# Editing a helical minibinder against a PadR family regulator

The surface this binder covers is a patch of helices flanked by strands and loops, where tyrosines and leucines mingle with charged side chains. It belongs to a PadR family transcriptional regulator from the Terrabacteria group.

The target sequence, possibly one domain of the protein: MIPSQMLKGTLENCILKVISKQETYGYEISQQLQEYGFTDIAEGTIYPLLLRLEKNGYITAEYRESALGPKRKYFSITPAGEKELETFIANWRELECAVNQVFHIGGKEDEH

The starting minibinder, 63 residues long: SAKARRRRALQRKLRRVRRQLRRAQAKVARKGGRASRAERIEIARLKNQIDHVGDQLMDLDAQ

The two are predicted to dock like this:
């Protein structure tokens, strides 16, 4: 299980990436994150992050009718959200490289 | 504050419904993974309720 302190700032962009592939709703996001290996991510963790994404302008939310009960929100990515994903992955690659150097972890062969 | 109390109540409800869903899914898994029509409907309703409570939390926190 990945500790919450290590997830800070990263999980939000993982959620954004899930939404970028196809507009979706909260439970589906949770399910996809579990499939990627984010175990024990509760819906109570995801919804505050969805609000931050919406407040930052990276997603929009729209209620839609549900045959299974009350309406639920569907989330869609914005152009600003797509730009944020591009920035995030570039920064992540830089961070990953730096951390791997400190710990001598090889994803690819290092050259000296 | 009243907003903070309501948020905590919604968070508790979300955790409770999530536990109900996990129990329902676990019973199906112990039966070999094939849910009956009634079990599929109940699981789908619990998932929708989770989304509704989460959406209520978003609306509350947006105020």
């Amino acid at each position: 299980m990945i500790p919450s302190q290590m997830l800070k700032g990263t999980l939000e962009n993982c959620i954004l990436k899930v939404i970028s592939k196809q507009e979706t709703y909260g439970y589906e996001i949770s399910q996809q994150l579990q499939e990627y290996g984010f175990t024990d991510i509760a819906e109570g963790t995801i919804y505050p992050l969805l609000l931050r994404l919406e407040k930052n302008g990276y997603i929009t939310a729209e209620y839609r009718e549900s045959a299974l009960g009350p309406k639920r929100k569907y989330f869609s990515i914005t152009p600003a959200g797509e730009k944020e994903l591009e920035t995030f992955i570039a920064n992540w690659r830089e961070l990953e490289c730096a951390v791997n150097q400190v710990f001598h972890i090889g994803g690819k062969e290092d050259e000296h | 504050s009243a907003k903070a109390r309501r948020r905590r109540a919604l968070q508790r409800k979300l955790r409770r419904v999530r536990r109900q869903l996990r129990r329902a899914q676990a019973k199906v898994a112990r039966k070999g993974g094939r849910a009956s029509r009634a079990e599929r409907i109940e699981i789908a309703r619990l998932k929708n309720q989770i989304d509704h409570v989460g959406d209520q939390l978003m609306d509350l926190d947006a105020q």

The binder's second helix makes most of the contacts, with support from its first. Each trial edits the incumbent, the best design so far. All structures and outcomes here are computed predictions, unverified by measurement.

1. Applied to the starting binder, N48M, I50L and G54F are predicted to be detrimental to binding. All three sit in the second helix, where Asn48 hydrogen-bonds to target Ser66 and the backbone of target Pro70, Ile50 rests against target Glu43, and Gly54 grazes target Tyr47. The variant cannot be placed reliably, and no single edit can be blamed.

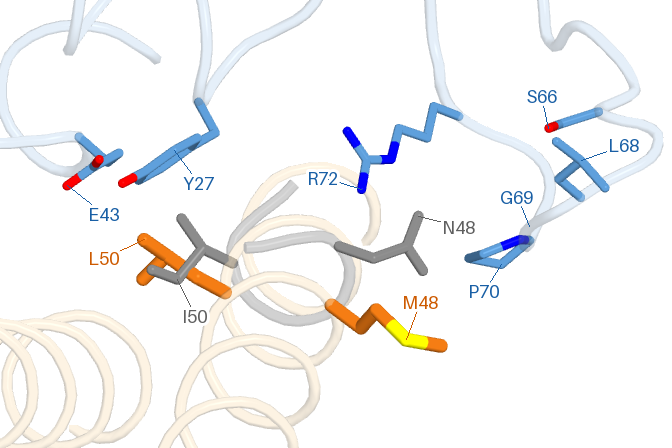
N48M and I50L, with old side chains in gray, new ones in orange, and target residues including Glu43, Ser66 and Pro70 in blue. Only one of the repeated predictions is pictured each time, with dashes for its possible hydrogen bonds; some don't hold up in repeat predictions, and the text doesn't count them.

2. The variant with R18P, R45E and N48D has far lower predicted affinity than the incumbent. Binder Arg18 forms a salt bridge with target Glu43, while binder Arg45 and Asn48 lie by target Leu68. No dependable bound structure emerges. Proline cannot keep that bridge and may distort the first helix, though the two new acids could also contribute.

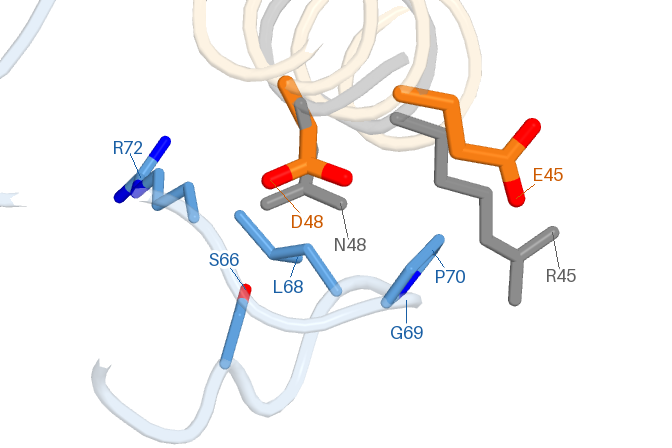
N48D and R45E, laid onto the earlier design's pose, near target Ser66, Leu68 and Pro70.

3. Owing to H52V, the modelled complex weakens. His52, in the binder's second helix, leans on target Pro70, and with valine the binding position becomes uncertain. A shorter, branched side chain may fail to reach that loop.

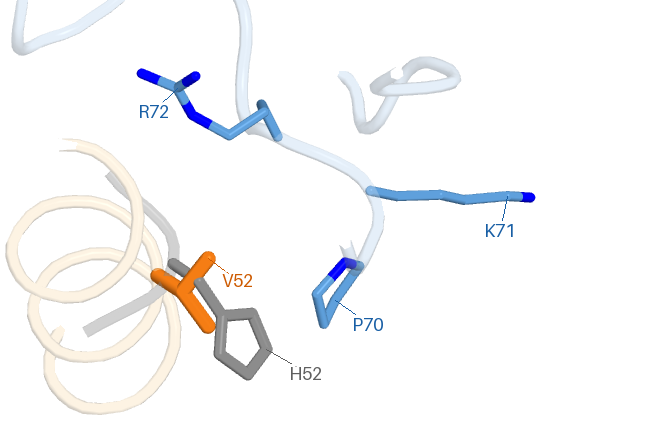
H52V beside target Pro70, Lys71 and Arg72.

4. With A44V, predicted binding is diminished. Binder Ala44, earlier in the same helix, sits against target Leu68. Valine might crowd this spot, but there is no trustworthy structure to confirm it. The starting design remains the incumbent.

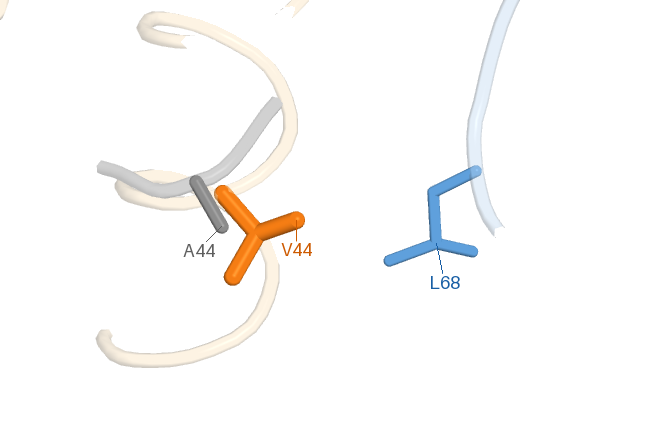
A44V beside target Leu68.

5. The computed result for G54M is tighter binding. Where binder Gly54 only brushes target Tyr47, methionine nestles among target Gly26, Glu43, Ile46 and Tyr47. It probably fills space that glycine leaves empty, and it also suits a helix better. Binder Gln11 and Leu57 gain contacts with target Tyr47, while binder Ala44 leaves target Leu68 and binder Asn48 loses its hydrogen bonds to that loop. G54M is carried forward.

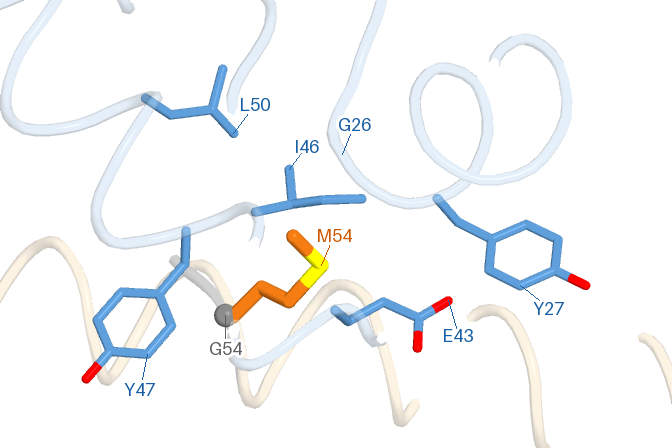
G54M among target Gly26, Glu43, Ile46 and Tyr47.

6. Against the target, the M54K form is predicted to perform far worse than the incumbent. The packing of binder Met54 gives way to a complex with no settled arrangement. Lysine is similarly long and flexible, so the likely problem is burying its charge, even with target Glu43 nearby.

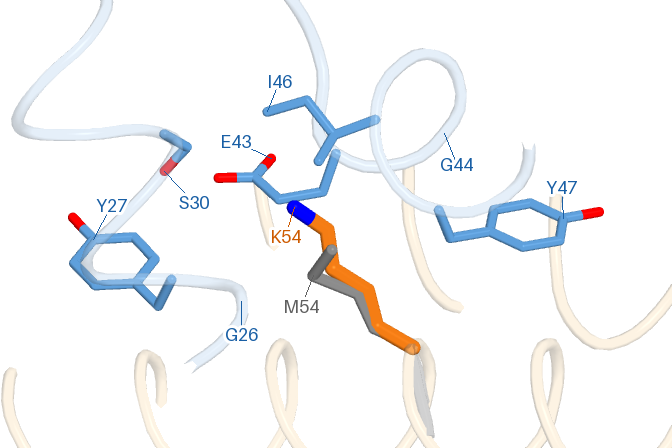
M54K, laid onto the earlier design's pose, near target Gly26, Glu43, Ile46 and Tyr47.

7. Applied together, R7V, L14T and D59Y are predicted to be severely detrimental to binding. In the incumbent, Arg7 skims target Tyr47, Leu14 lies against target Glu43, and Asp59 makes a hydrogen bond to target Tyr63 and a salt bridge to target Lys73. The variant's placement is unresolved. Losing the acid or the leucine's bulk could each matter.

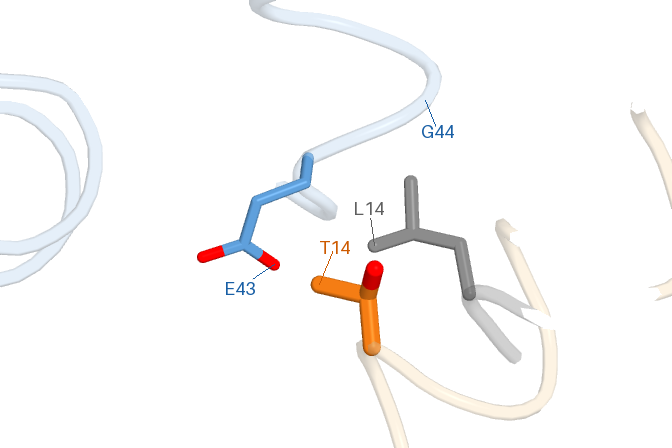
L14T beside target Glu43 and Gly44.

8. With K13R, R18K and M54E, modelled affinity appears far lower than the incumbent's. Binder Lys13 has no lasting target contact, and the edit at binder position 18 keeps its positive charge. An acid replacing Met54, close to target Glu43, is the natural suspect, but the edits are combined and yield no reliable structure.

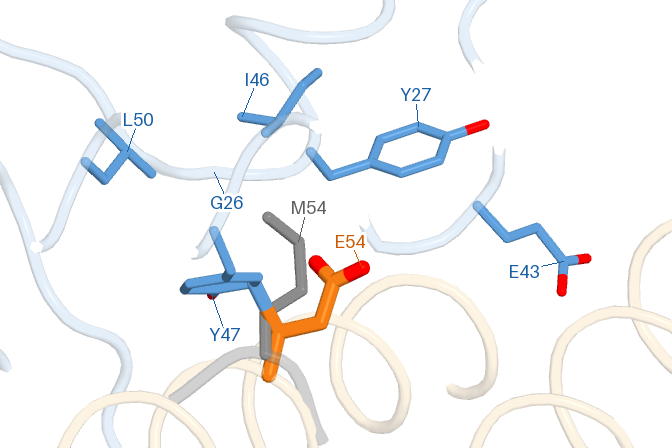
M54E among target Gly26, Glu43, Ile46 and Tyr47.

9. Owing to R18W, D55Y and D61E, the complex is expected to weaken. Binder Trp18 touches target Tyr27, Ser30 and Glu43 but cannot form a salt bridge, a role binder Arg22 picks up. Binder Tyr55 keeps the hydrogen bond to the backbone of target Lys73 while leaving target Tyr63. At binder position 61, a hydrogen bond to target Tyr47 gives way to packing against target Leu51. The new contacts apparently do not repay the losses.

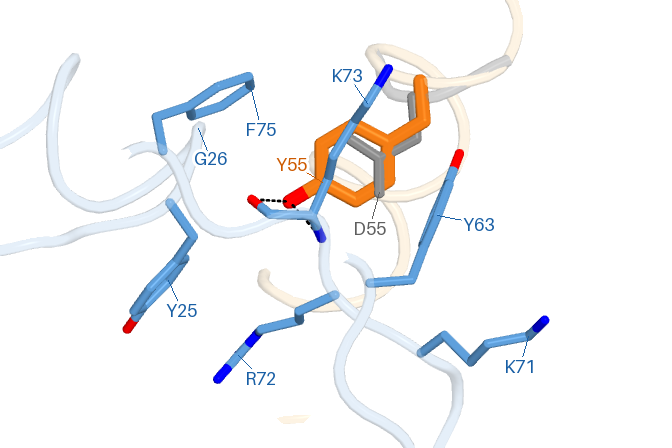
D55Y near target Tyr63, Arg72 and Lys73.

10. With R18K alone, predicted binding is enhanced. The lysine, on the binder's first helix, keeps the salt bridge to target Glu43 and lies against that residue instead of target Ala42. Binder Asp51 also gains a hydrogen bond to the backbone of target Gly26, suggesting a closer fit. R18K joins the incumbent, and now looks an unlikely cause of the loss in trial 8.

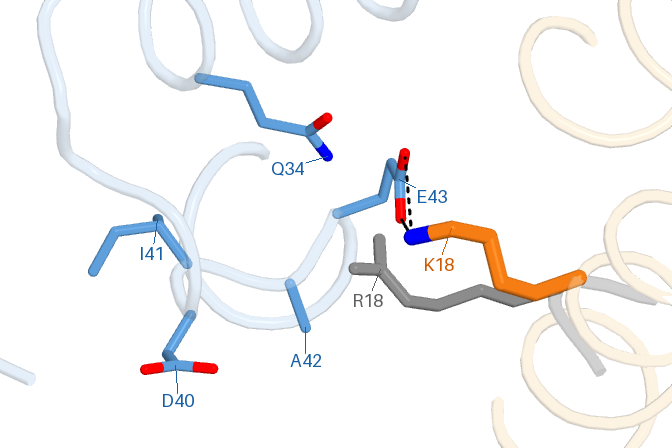
R18K beside target Ala42 and Glu43.

11. For K18R, E39D and D55N, computed binding is essentially unaltered. Binder Arg18 still pairs with target Glu43, and binder position 39 makes no steady contact with either acid. Binder Asn55 stays against target Tyr63 but lets go of target Lys73, and binder Asp51 loses its salt bridge to target Arg72. These losses are either cheap or offset. The incumbent stays.

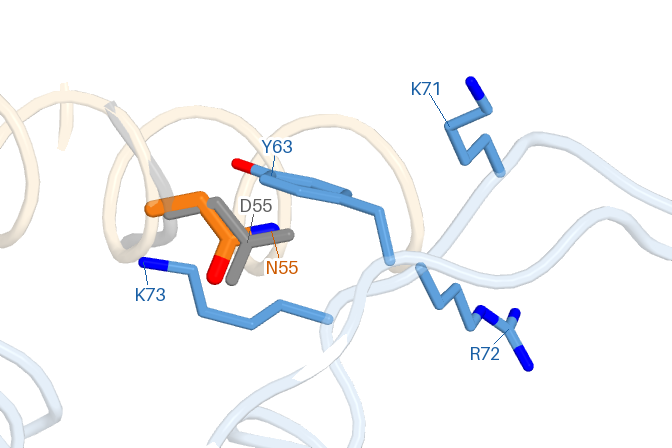
D55N near target Tyr63, Arg72 and Lys73.

12. The M54V form is predicted to perform far worse against the target than the incumbent. Binder Met54 reaches target Gly26, Glu43 and Ile46, whereas the valine variant finds no convincing placement. Being nonpolar seems insufficient here: valine is probably too short, and it branches right beside the backbone.

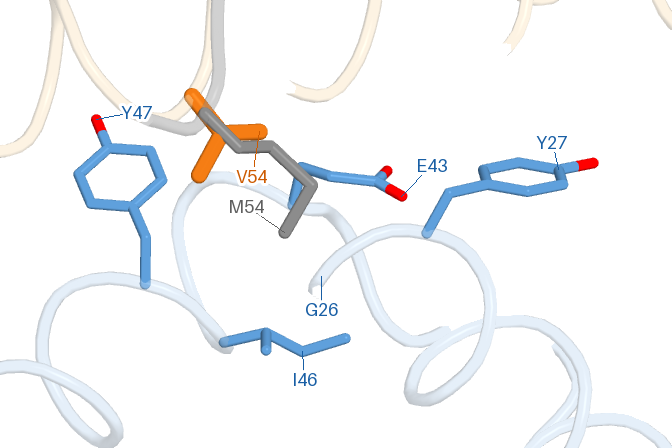
M54V near target Gly26, Glu43 and Ile46.

13. Applied to the incumbent, Q11E, D55N and D61M are predicted to be beneficial for binding. Glu11, on the binder's first helix, keeps the hydrogen bond to target Tyr47 and adds packing against it. Binder Met61 gives up the aspartate's hydrogen bond to that tyrosine, only grazing it and target Leu51 and Lys55. Binder Asn55 and Asp51 shed the same contacts as in trial 11. Closer packing on target Tyr47 may explain the gain, but no edit is isolated. All three are carried forward.

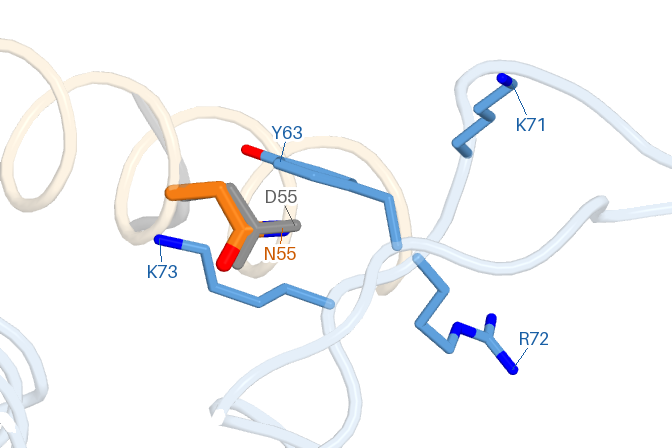
D55N with target Tyr63, Lys71, Arg72 and Lys73.

14. Seemingly, the K18R variant's predicted affinity is about the same as the incumbent's. Arginine retains the salt bridge to target Glu43 and trades lysine's packing there for a hydrogen bond to target Gln31. Lysine's advantage in trial 10 may therefore depend on the surrounding sequence. The incumbent keeps Lys18.

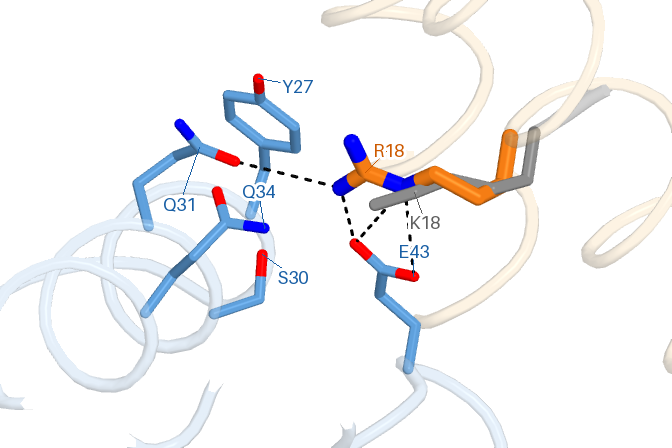
K18R near target Gln31 and Glu43.

15. Owing to L57I, the modelled complex weakens sharply. Both side chains meet target Tyr47 from the second helix, so the local contact does not explain the drop. Elsewhere, binder Leu14 and Leu21 lose touch with target Glu43 and Tyr27, while binder Asn48 gains a hydrogen bond to the backbone of target Leu68. Isoleucine's branching may shift how the helices sit. Leu57 stays.

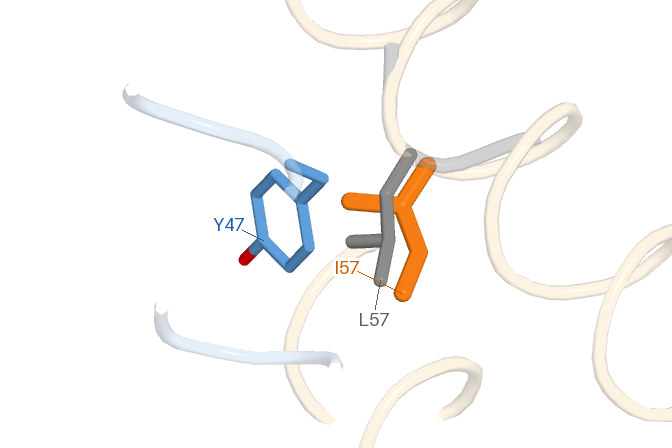
L57I beside target Tyr47.

16. With K47M, N55I and D59V, predicted binding is greatly diminished. Along the incumbent's second helix, Lys47 lies on target Tyr27, Asn55 meets target Tyr63, and Asp59 bonds to target Tyr63 and Lys73. The variant has no well-defined bound position. Nonpolar replacements plausibly suit these partners poorly, though their separate effects are unknown. None is kept.

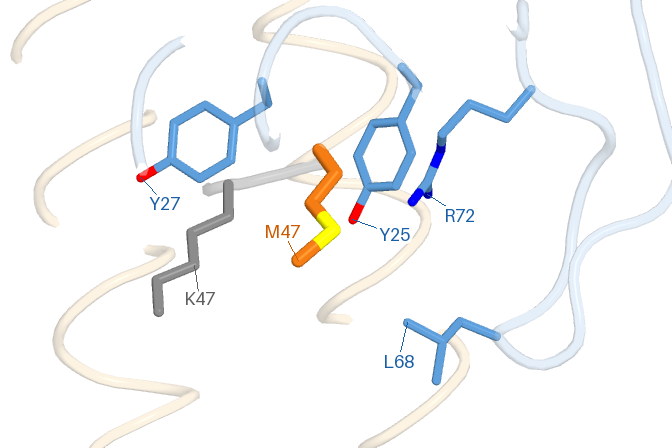
K47M near target Tyr25, Tyr27, Leu68 and Arg72.

The best design overall comes from trial 13 and carries Q11E, R18K, G54M, D55N and D61M. It is predicted to bind far better than the start, with a confidently modelled interface.

Its sequence: SAKARRRRALERKLRRVKRQLRRAQAKVARKGGRASRAERIEIARLKNQIDHVMNQLMDLMAQ

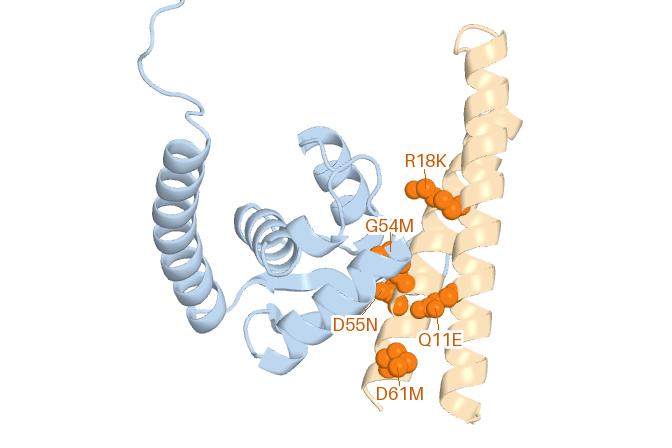
The whole final complex, with the target in pale blue, the binder in pale orange, and side chains that differ from the start as orange spheres.

Against this target, the predictions favor a long, flexible, uncharged side chain at binder position 54, with methionine reaching target Gly26, Glu43 and Ile46. Nearby, binder Leu57 and Glu11 engage target Tyr47, and binder Met58 covers target Tyr47, Leu50, Leu51 and Phe75. Binder Asp51 hydrogen-bonds to the target backbone at Gly26 and Tyr27, although neither it nor Met58 is tested by an edit.

Around that center, the predictions favor lysine or arginine at binder position 18, facing target Glu43. They also lean toward keeping binder Leu14 against that glutamate and binder Asp59 opposite target Lys73, on the evidence of combined edits only. They disfavor charge at binder position 54, and side chains that branch next to the backbone at several second-helix contacts: valine at 44, 52 or 54, and isoleucine at 57.